Mutations in a nanobody directed at an archaeal DNA-binding protein

The binder covers a surface of an archaeal DNA-binding protein formed mainly by strands and their adjoining loops, with a short helix at one edge. The binder is a 124-residue nanobody (VHH), numbered sequentially along its chain rather than by an antibody scheme. All structures and effects on binding described here come from a predictive model's assessment of the interface, not from experiment.

Target sequence: MKIEELKPRDTVDYLKGTIVDKQSPRKVETRNGRTLEVATATLEDETGTIPFTLWGKSIEEVKVGDVVEIKDAFINEFQGEPQLTLGKRGSMKVV

Starting nanobody: QVQLVESGGGLVQAGGSLKVSCAASGRTISGFTLAWFRQAPGKEREFVSGILPSGITRYADSVKGRFTISRDNTKNTVSLQMDSLKPEDTAVYYCAAVTWVRGDMSTAEAYDYWGQGTQVTVSS

Predicted starting complex, target first:
Amino acid sequence: MKIEELKPRDTVDYLKGTIVDKQSPRKVETRNGRTLEVATATLEDETGTIPFTLWGKSIEEVKVGDVVEIKDAFINEFQGEPQLTLGKRGSMKVV
Amino acid sequence: QVQLVESGGGLVQAGGSLKVSCAASGRTISGFTLAWFRQAPGKEREFVSGILPSGITRYADSVKGRFTISRDNTKNTVSLQMDSLKPEDTAVYYCAAVTWVRGDMSTAEAYDYWGQGTQVTVSS
Repeated sequence: MKIEELKPRDTVDYLKGTIVDKQSPRKVETRNGRTLEVATATLEDETGTIPFTLWGKSIEEVKVGDVVEIKDAFINEFQGEPQLTLGKRGSMKVV
Repeated sequence: QVQLVESGGGLVQAGGSLKVSCAASGRTISGFTLAWFRQAPGKEREFVSGILPSGITRYADSVKGRFTISRDNTKNTVSLQMDSLKPEDTAVYYCAAVTWVRGDMSTAEAYDYWGQGTQVTVSS
């Protein structure tokens, strides 16, 4: 599956790409009052790019230049823009 | 939300050079695909050049070898160096940006954010 095939609100079984950007982490507050760290990265393949949102420990697991394999992700919207993110069962592996 | 402002347009003789720049504010451009489009009077807006976050570039055939797109994420700018200018390069040049590129970056509909444009006029 390639980035050009993705549609809003898709579930994404498998995607491979390069982390070409990763913004500094920021803290966000959940509805329960808990604080989580989030960072917006950019995933690029030969067909395109998509924002890739990293949560918590995943932020430190990748750096710019890493090629990653992503399984069981989904696309939602954040602040009016589409983004790729890992689901509960989702995984990311640096290859 | 990002705002884009072009600058550097003007009048130049055929065969000359000009550099147009686009400054972004509100967000860093580091994750954006950026492009230049142009529109001459009575014509549809056309793709000129684009650049991915990784630095991969693409050019319209009409400008290959003459134009060079570049990005500077530190200054939050994208620029277009235009050499060997011709009267047919006369147009308003627009900067465009998007975070999710699905396939062809040469399509204006792919872009979510646009500048107001800067006029480039090439005299014979």

Each variant is made from, and compared with, the best design so far, called the incumbent. Mutated positions always belong to the binder.

The first variant combines R to V at position 102 with Y to F at position 113, both in CDR3, and comes out far behind in the prediction. R102 hydrogen bonds to the backbone of target L6, and Y113 to target E81. Both replacements lack polar side-chain groups, and the model finds no reliable binding mode. Either loss could be responsible.

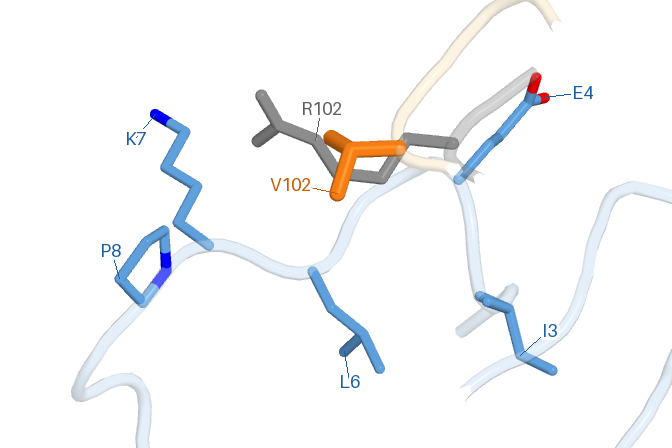
R to V at position 102 near target L6, K7 and P8, with the old side chain gray, the new one orange and target residues blue. In every panel, a dashed line is a polar contact in that particular model; a bond that most other predictions lack is treated as absent in the text.

In CDR1, R to L at position 27 with T to V at position 28 is predicted to be highly damaging. R27 forms a salt bridge with target E81, and T28 rests against target Q23. The variant cannot be placed with confidence. Removing the charge partner of E81 is a plausible cause, but the mutations are not separated.

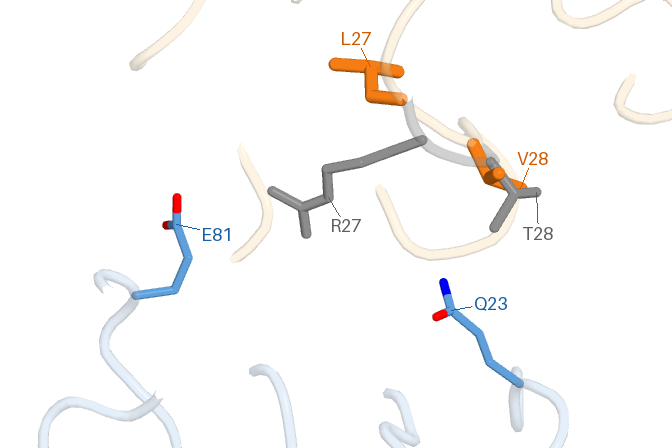
R to L at position 27 and T to V at position 28, with target Q23 and E81.

S to Q at position 30 in CDR1, paired with G to N at position 103 in CDR3, is far inferior by the score. S30 hydrogen bonds to target D21, while G103 makes a backbone-to-backbone hydrogen bond with target T47. Two small residues grow at close contacts, and no dependable pose remains.

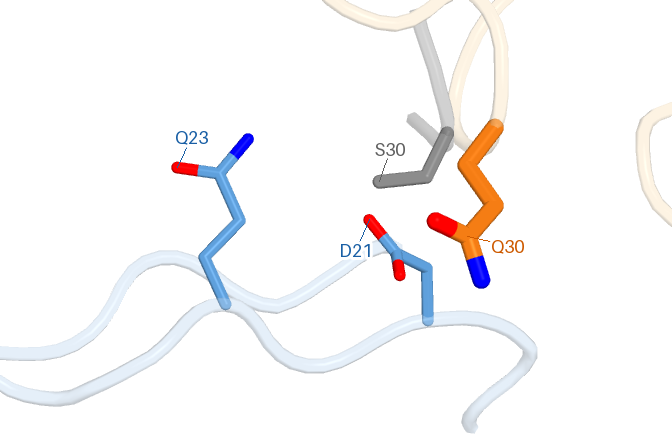
S to Q at position 30, with target D21 and Q23.

For L to N at position 52 in CDR2, the predicted effect is positive. The leucine only grazes target E44, whereas the asparagine hydrogen bonds to it. An amide donor probably suits this carboxylate better than a hydrocarbon does. The variant becomes the incumbent.

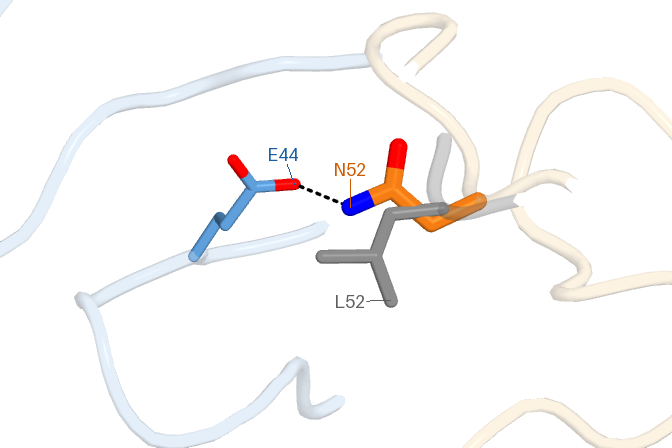
L to N at position 52, with target E44.

T to Y at position 28 with G to L at position 31, both in CDR1, comes out far behind in the prediction. T28 lies against target Q23, and G31 skims target D21, Q23 and T42. The added bulk may crowd this stretch, although the variant's placement is too uncertain to show how.

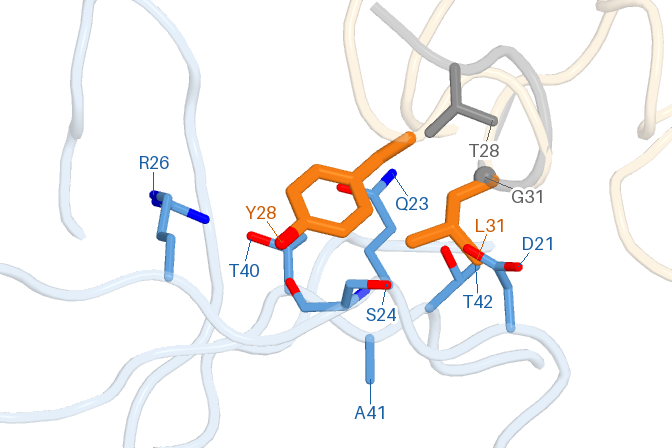
T to Y at position 28 and G to L at position 31, laid onto the earlier design's pose near target D21, Q23 and T42.

T to I at position 33 in CDR1 has a strongly negative predicted effect. The threonine makes only marginal contact with target T49, and with isoleucine the model settles on no convincing complex. So light a contact does not explain so large a loss.

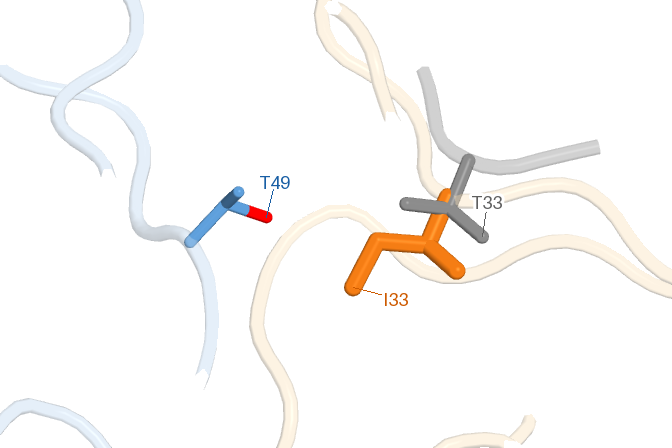
T to I at position 33, with target T49.

T to V at position 33, together with V to F at position 101 in CDR3, is predicted to be tolerated, with essentially no change. V33 brushes target T49 as the threonine did, and F101 retains the backbone hydrogen bond to T49. Elsewhere, binder P53 loses contact with target T42, and binder G103 loses its bond to target T47. Valine closely matches threonine in size, which may be why it is accommodated. The incumbent stays.

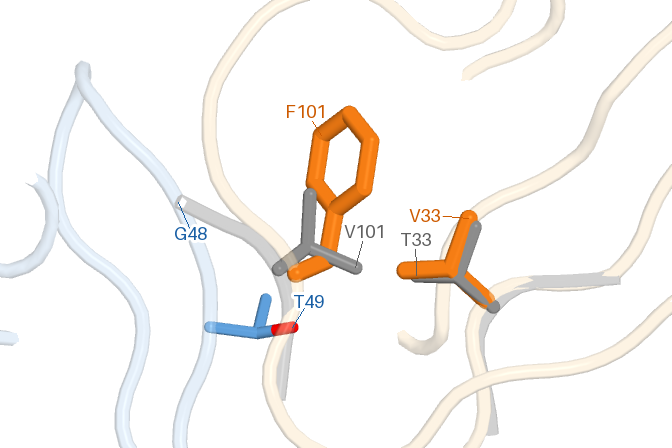
T to V at position 33 and V to F at position 101, with target G48 and T49.

G to A at position 31 with Y to K at position 113 is far inferior by the score. The first adds a methyl group beside target D21, Q23 and T42, and the second removes the tyrosine that bonds to target E81. Lysine could in principle pair with that glutamate, but no trustworthy pose emerges, and the two effects cannot be told apart.

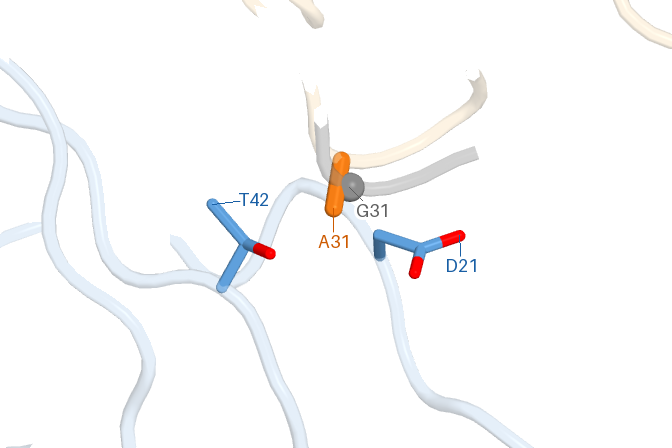
G to A at position 31, with target D21 and T42.

V to Y at position 101 comes out behind in the prediction. The tyrosine keeps the backbone bond to target T49 and adds packing against target G48, so the contacts do not account for the decline. Phenylalanine was accepted here alongside V33, which argues against simply blaming the aromatic ring.

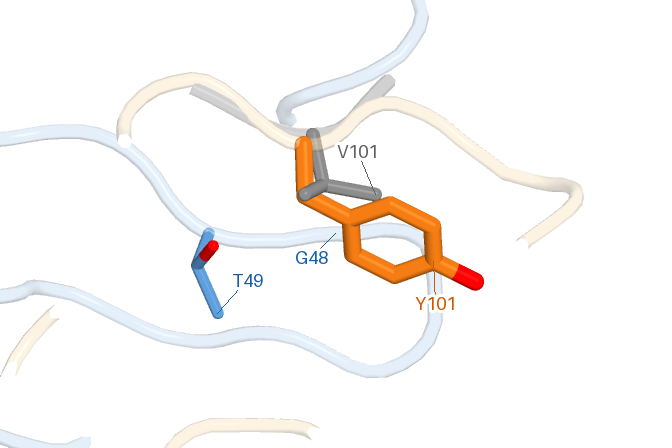
V to Y at position 101, with target G48 and T49.

T to Q at position 33 is predicted to be damaging. The faint contact with target T49 gives way to no persistent contact, and binder G103 loses its bond to target T47. With isoleucine also unfavorable and valine tolerated in a pair, the position seems to prefer a side chain no larger than threonine.

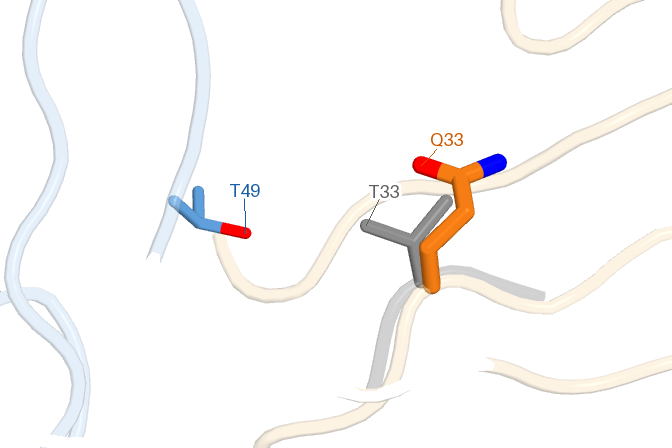
T to Q at position 33, with target T49.

I to K at position 56 in CDR2, with A to R at position 110 in CDR3, is superior by the score. I56 scarcely reaches target E44, but K56 forms a salt bridge with it. Position 110 has no lasting target contact before or after. The new charge pair is the likelier explanation, though neither mutation is tested alone. Both pass into the new incumbent.

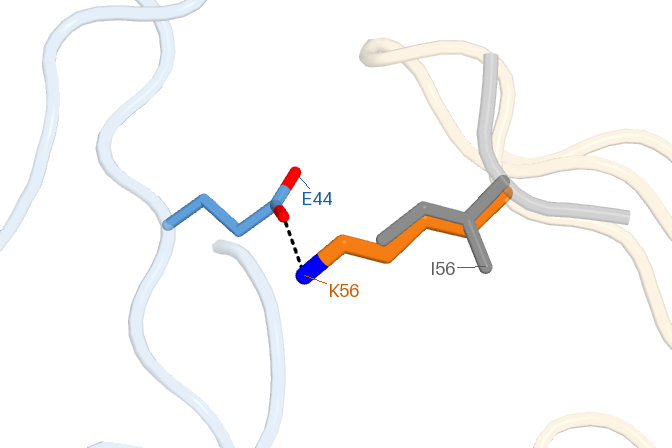
I to K at position 56, with target E44.

The predicted effect of G to Q at position 103 with Y to W at position 113 is negative. Q103 gives up the backbone bond to target T47, and W113 leans on target E81 without the tyrosine's hydrogen bond. Binder G31 gains a backbone hydrogen bond to target D21, which apparently does not compensate.

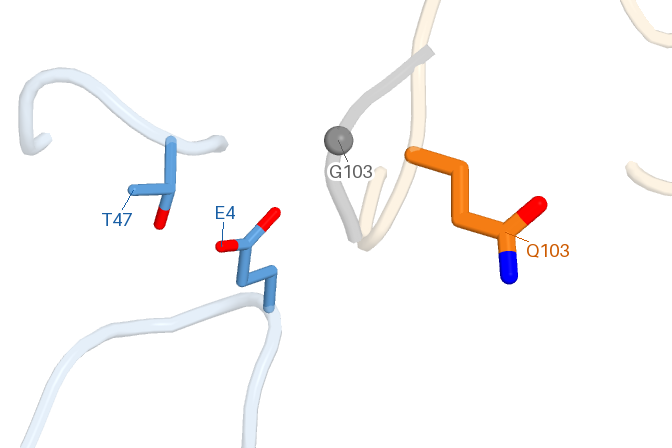
G to Q at position 103, with target E4 and T47.

G to E at position 31 is predicted to be severely damaging. The glycine sits lightly against target D21 and T42, and the glutamate variant has no confidently modelled position. A larger side chain probably fits poorly here, and its negative charge may also be repelled by D21.

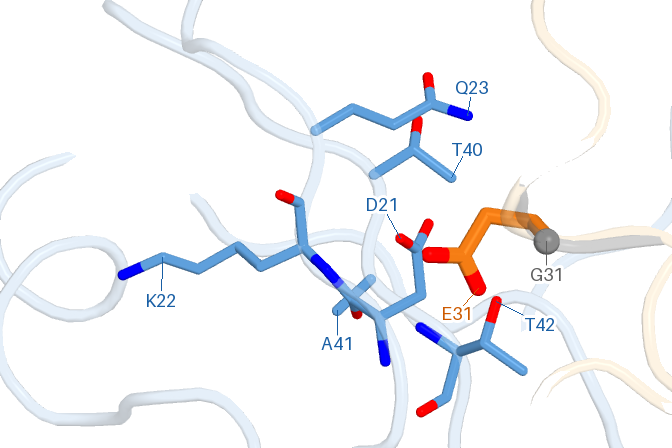
G to E at position 31, laid onto the earlier design's pose near target D21, Q23 and T42.

P to L at position 53 in CDR2, with V to N at position 101, falls far behind in the prediction. P53 nestles against target T42 and T49, and V101 pairs with the T49 backbone. No reliable arrangement is found for the variant. Losing proline's rigidity, or valine's preference for an extended backbone, could each disturb the contacts around T49.

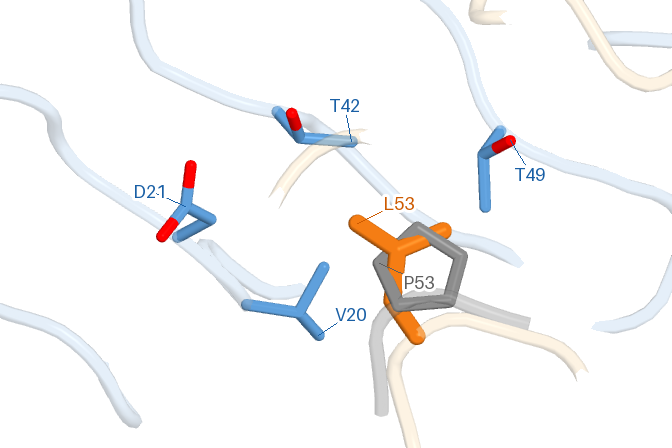
P to L at position 53, with target V20, D21, T42 and T49.

R to D at position 58 in CDR2, with D to S at position 104 in CDR3, is predicted to be advantageous. Neither position contacts the target consistently, before or after. Binder R102 gains packing against target I3, while binder K56 loses its salt bridge to target E44, so that bridge appears dispensable. The benefit seems indirect, perhaps through loop positioning, and cannot be assigned to either mutation. This variant becomes the incumbent.

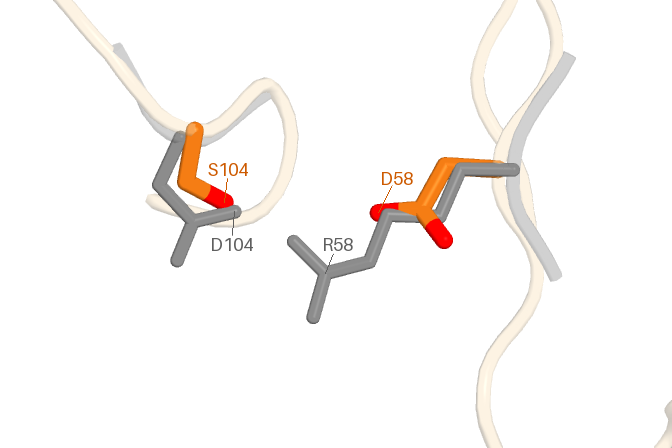
R to D at position 58 and D to S at position 104, with no target residue close enough to be drawn.

G to V at position 31 is inferior by the score. Valine presses against target Q23, which glycine only skirted, and binder S30 gains a hydrogen bond to Q23. However, binder T28 loses its contact with Q23, and binder P53 its contact with target T49. The side chain appears to displace its neighbors, consistent with the poor showing of every variant that replaces this glycine.

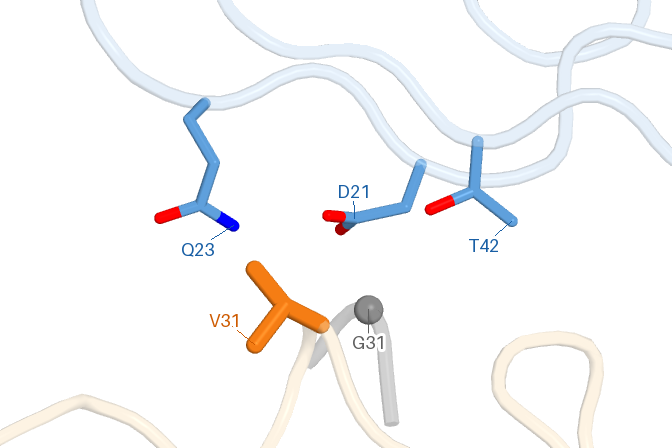
G to V at position 31, with target D21, Q23 and T42.

G to N at position 103, this time alone, comes out behind in the prediction. The backbone bond to target T47 survives, so the contacts leave the decline unexplained. The loop may favor a conformation that glycine adopts most easily.

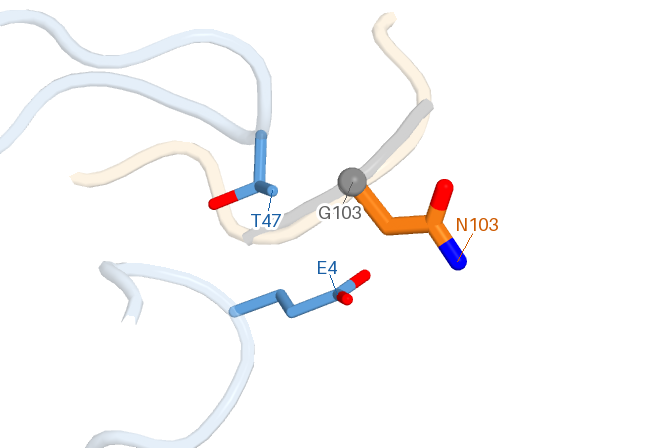
G to N at position 103, with target E4 and T47.

G to Q at position 103, also alone, has a strongly negative predicted effect. The bond to target T47 is lost, leaving only glancing contact with T47 and target E4. Glutamine generally adopts glycine-like backbone angles less readily than asparagine, which may explain the greater penalty. Its earlier pairing with W113 was less damaging, so the surrounding sequence seems to matter too.

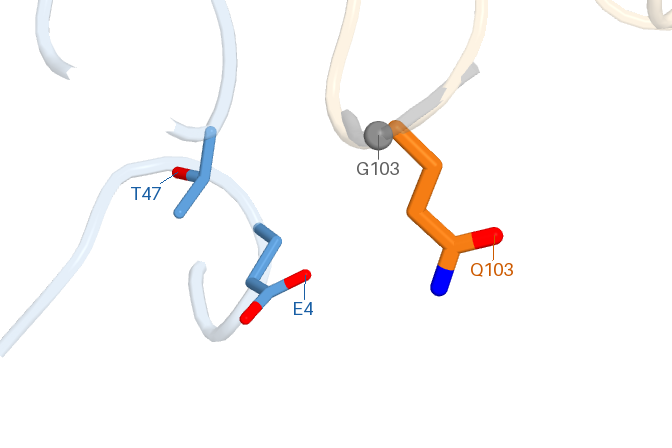
G to Q at position 103, with target E4 and T47.

W to I at position 100 with Y to R at position 113, both in CDR3, is far inferior by the score. W100 lies against a largely hydrophobic patch of target L6, K7, P8, I50, I75 and P82, and Y113 bonds to target E81. The variant yields no credible pose. Isoleucine probably cannot cover the same area as tryptophan, although arginine may share the responsibility.

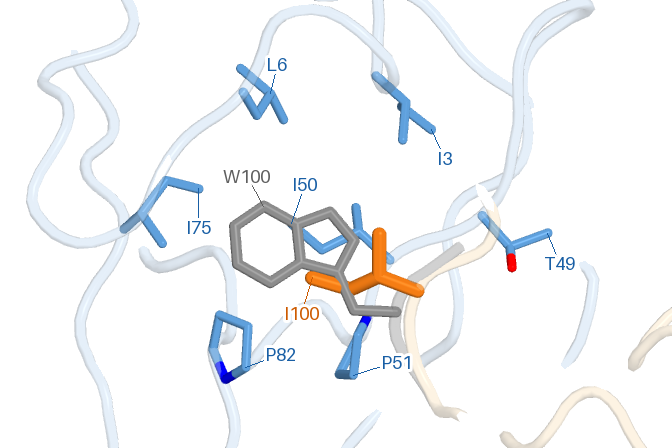
W to I at position 100, with target L6, I50, I75 and P82.

The best design overall carries N52, K56, D58, S104 and R110. It is far superior to the starting nanobody by the score, and its interface is predicted with confidence.

Final sequence: QVQLVESGGGLVQAGGSLKVSCAASGRTISGFTLAWFRQAPGKEREFVSGINPSGKTDYADSVKGRFTISRDNTKNTVSLQMDSLKPEDTAVYYCAAVTWVRGSMSTAERYDYWGQGTQVTVSS

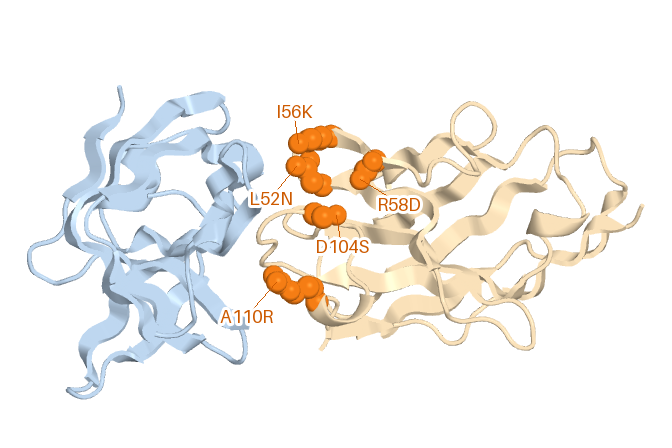
The whole final complex, with the target pale blue, the binder pale orange and side chains that differ from the start as orange spheres.

The predictions favor a binder that places a large aromatic, W100, on the target patch around L6, I50, I75 and P82. Binder T99 rests on target P51, and V101 and G103 pair with the backbones of target T49 and T47. Binder R102 lies along target I3 and E4 and bonds to the L6 backbone, despite the nearby like charge of target K7. The compact binder P53 covers target T42 and T49.

The target's acidic residues are met by hydrogen-bond donors or positive charge from the binder: N52 and S54 at E44, S30 at D21, and R27 and Y113 at E81. Of these, only N52 has its benefit isolated. Support for retaining R27, S30, P53, W100, R102 and Y113 rests on their contacts and on paired mutations.

The clearest predicted liabilities are side chains in place of the binder's glycines at 31 and 103, residues larger than threonine at 33, and tyrosine at 101. Overall, the predictions favor keeping these close-lying positions small and offering target E44 a polar partner from CDR2.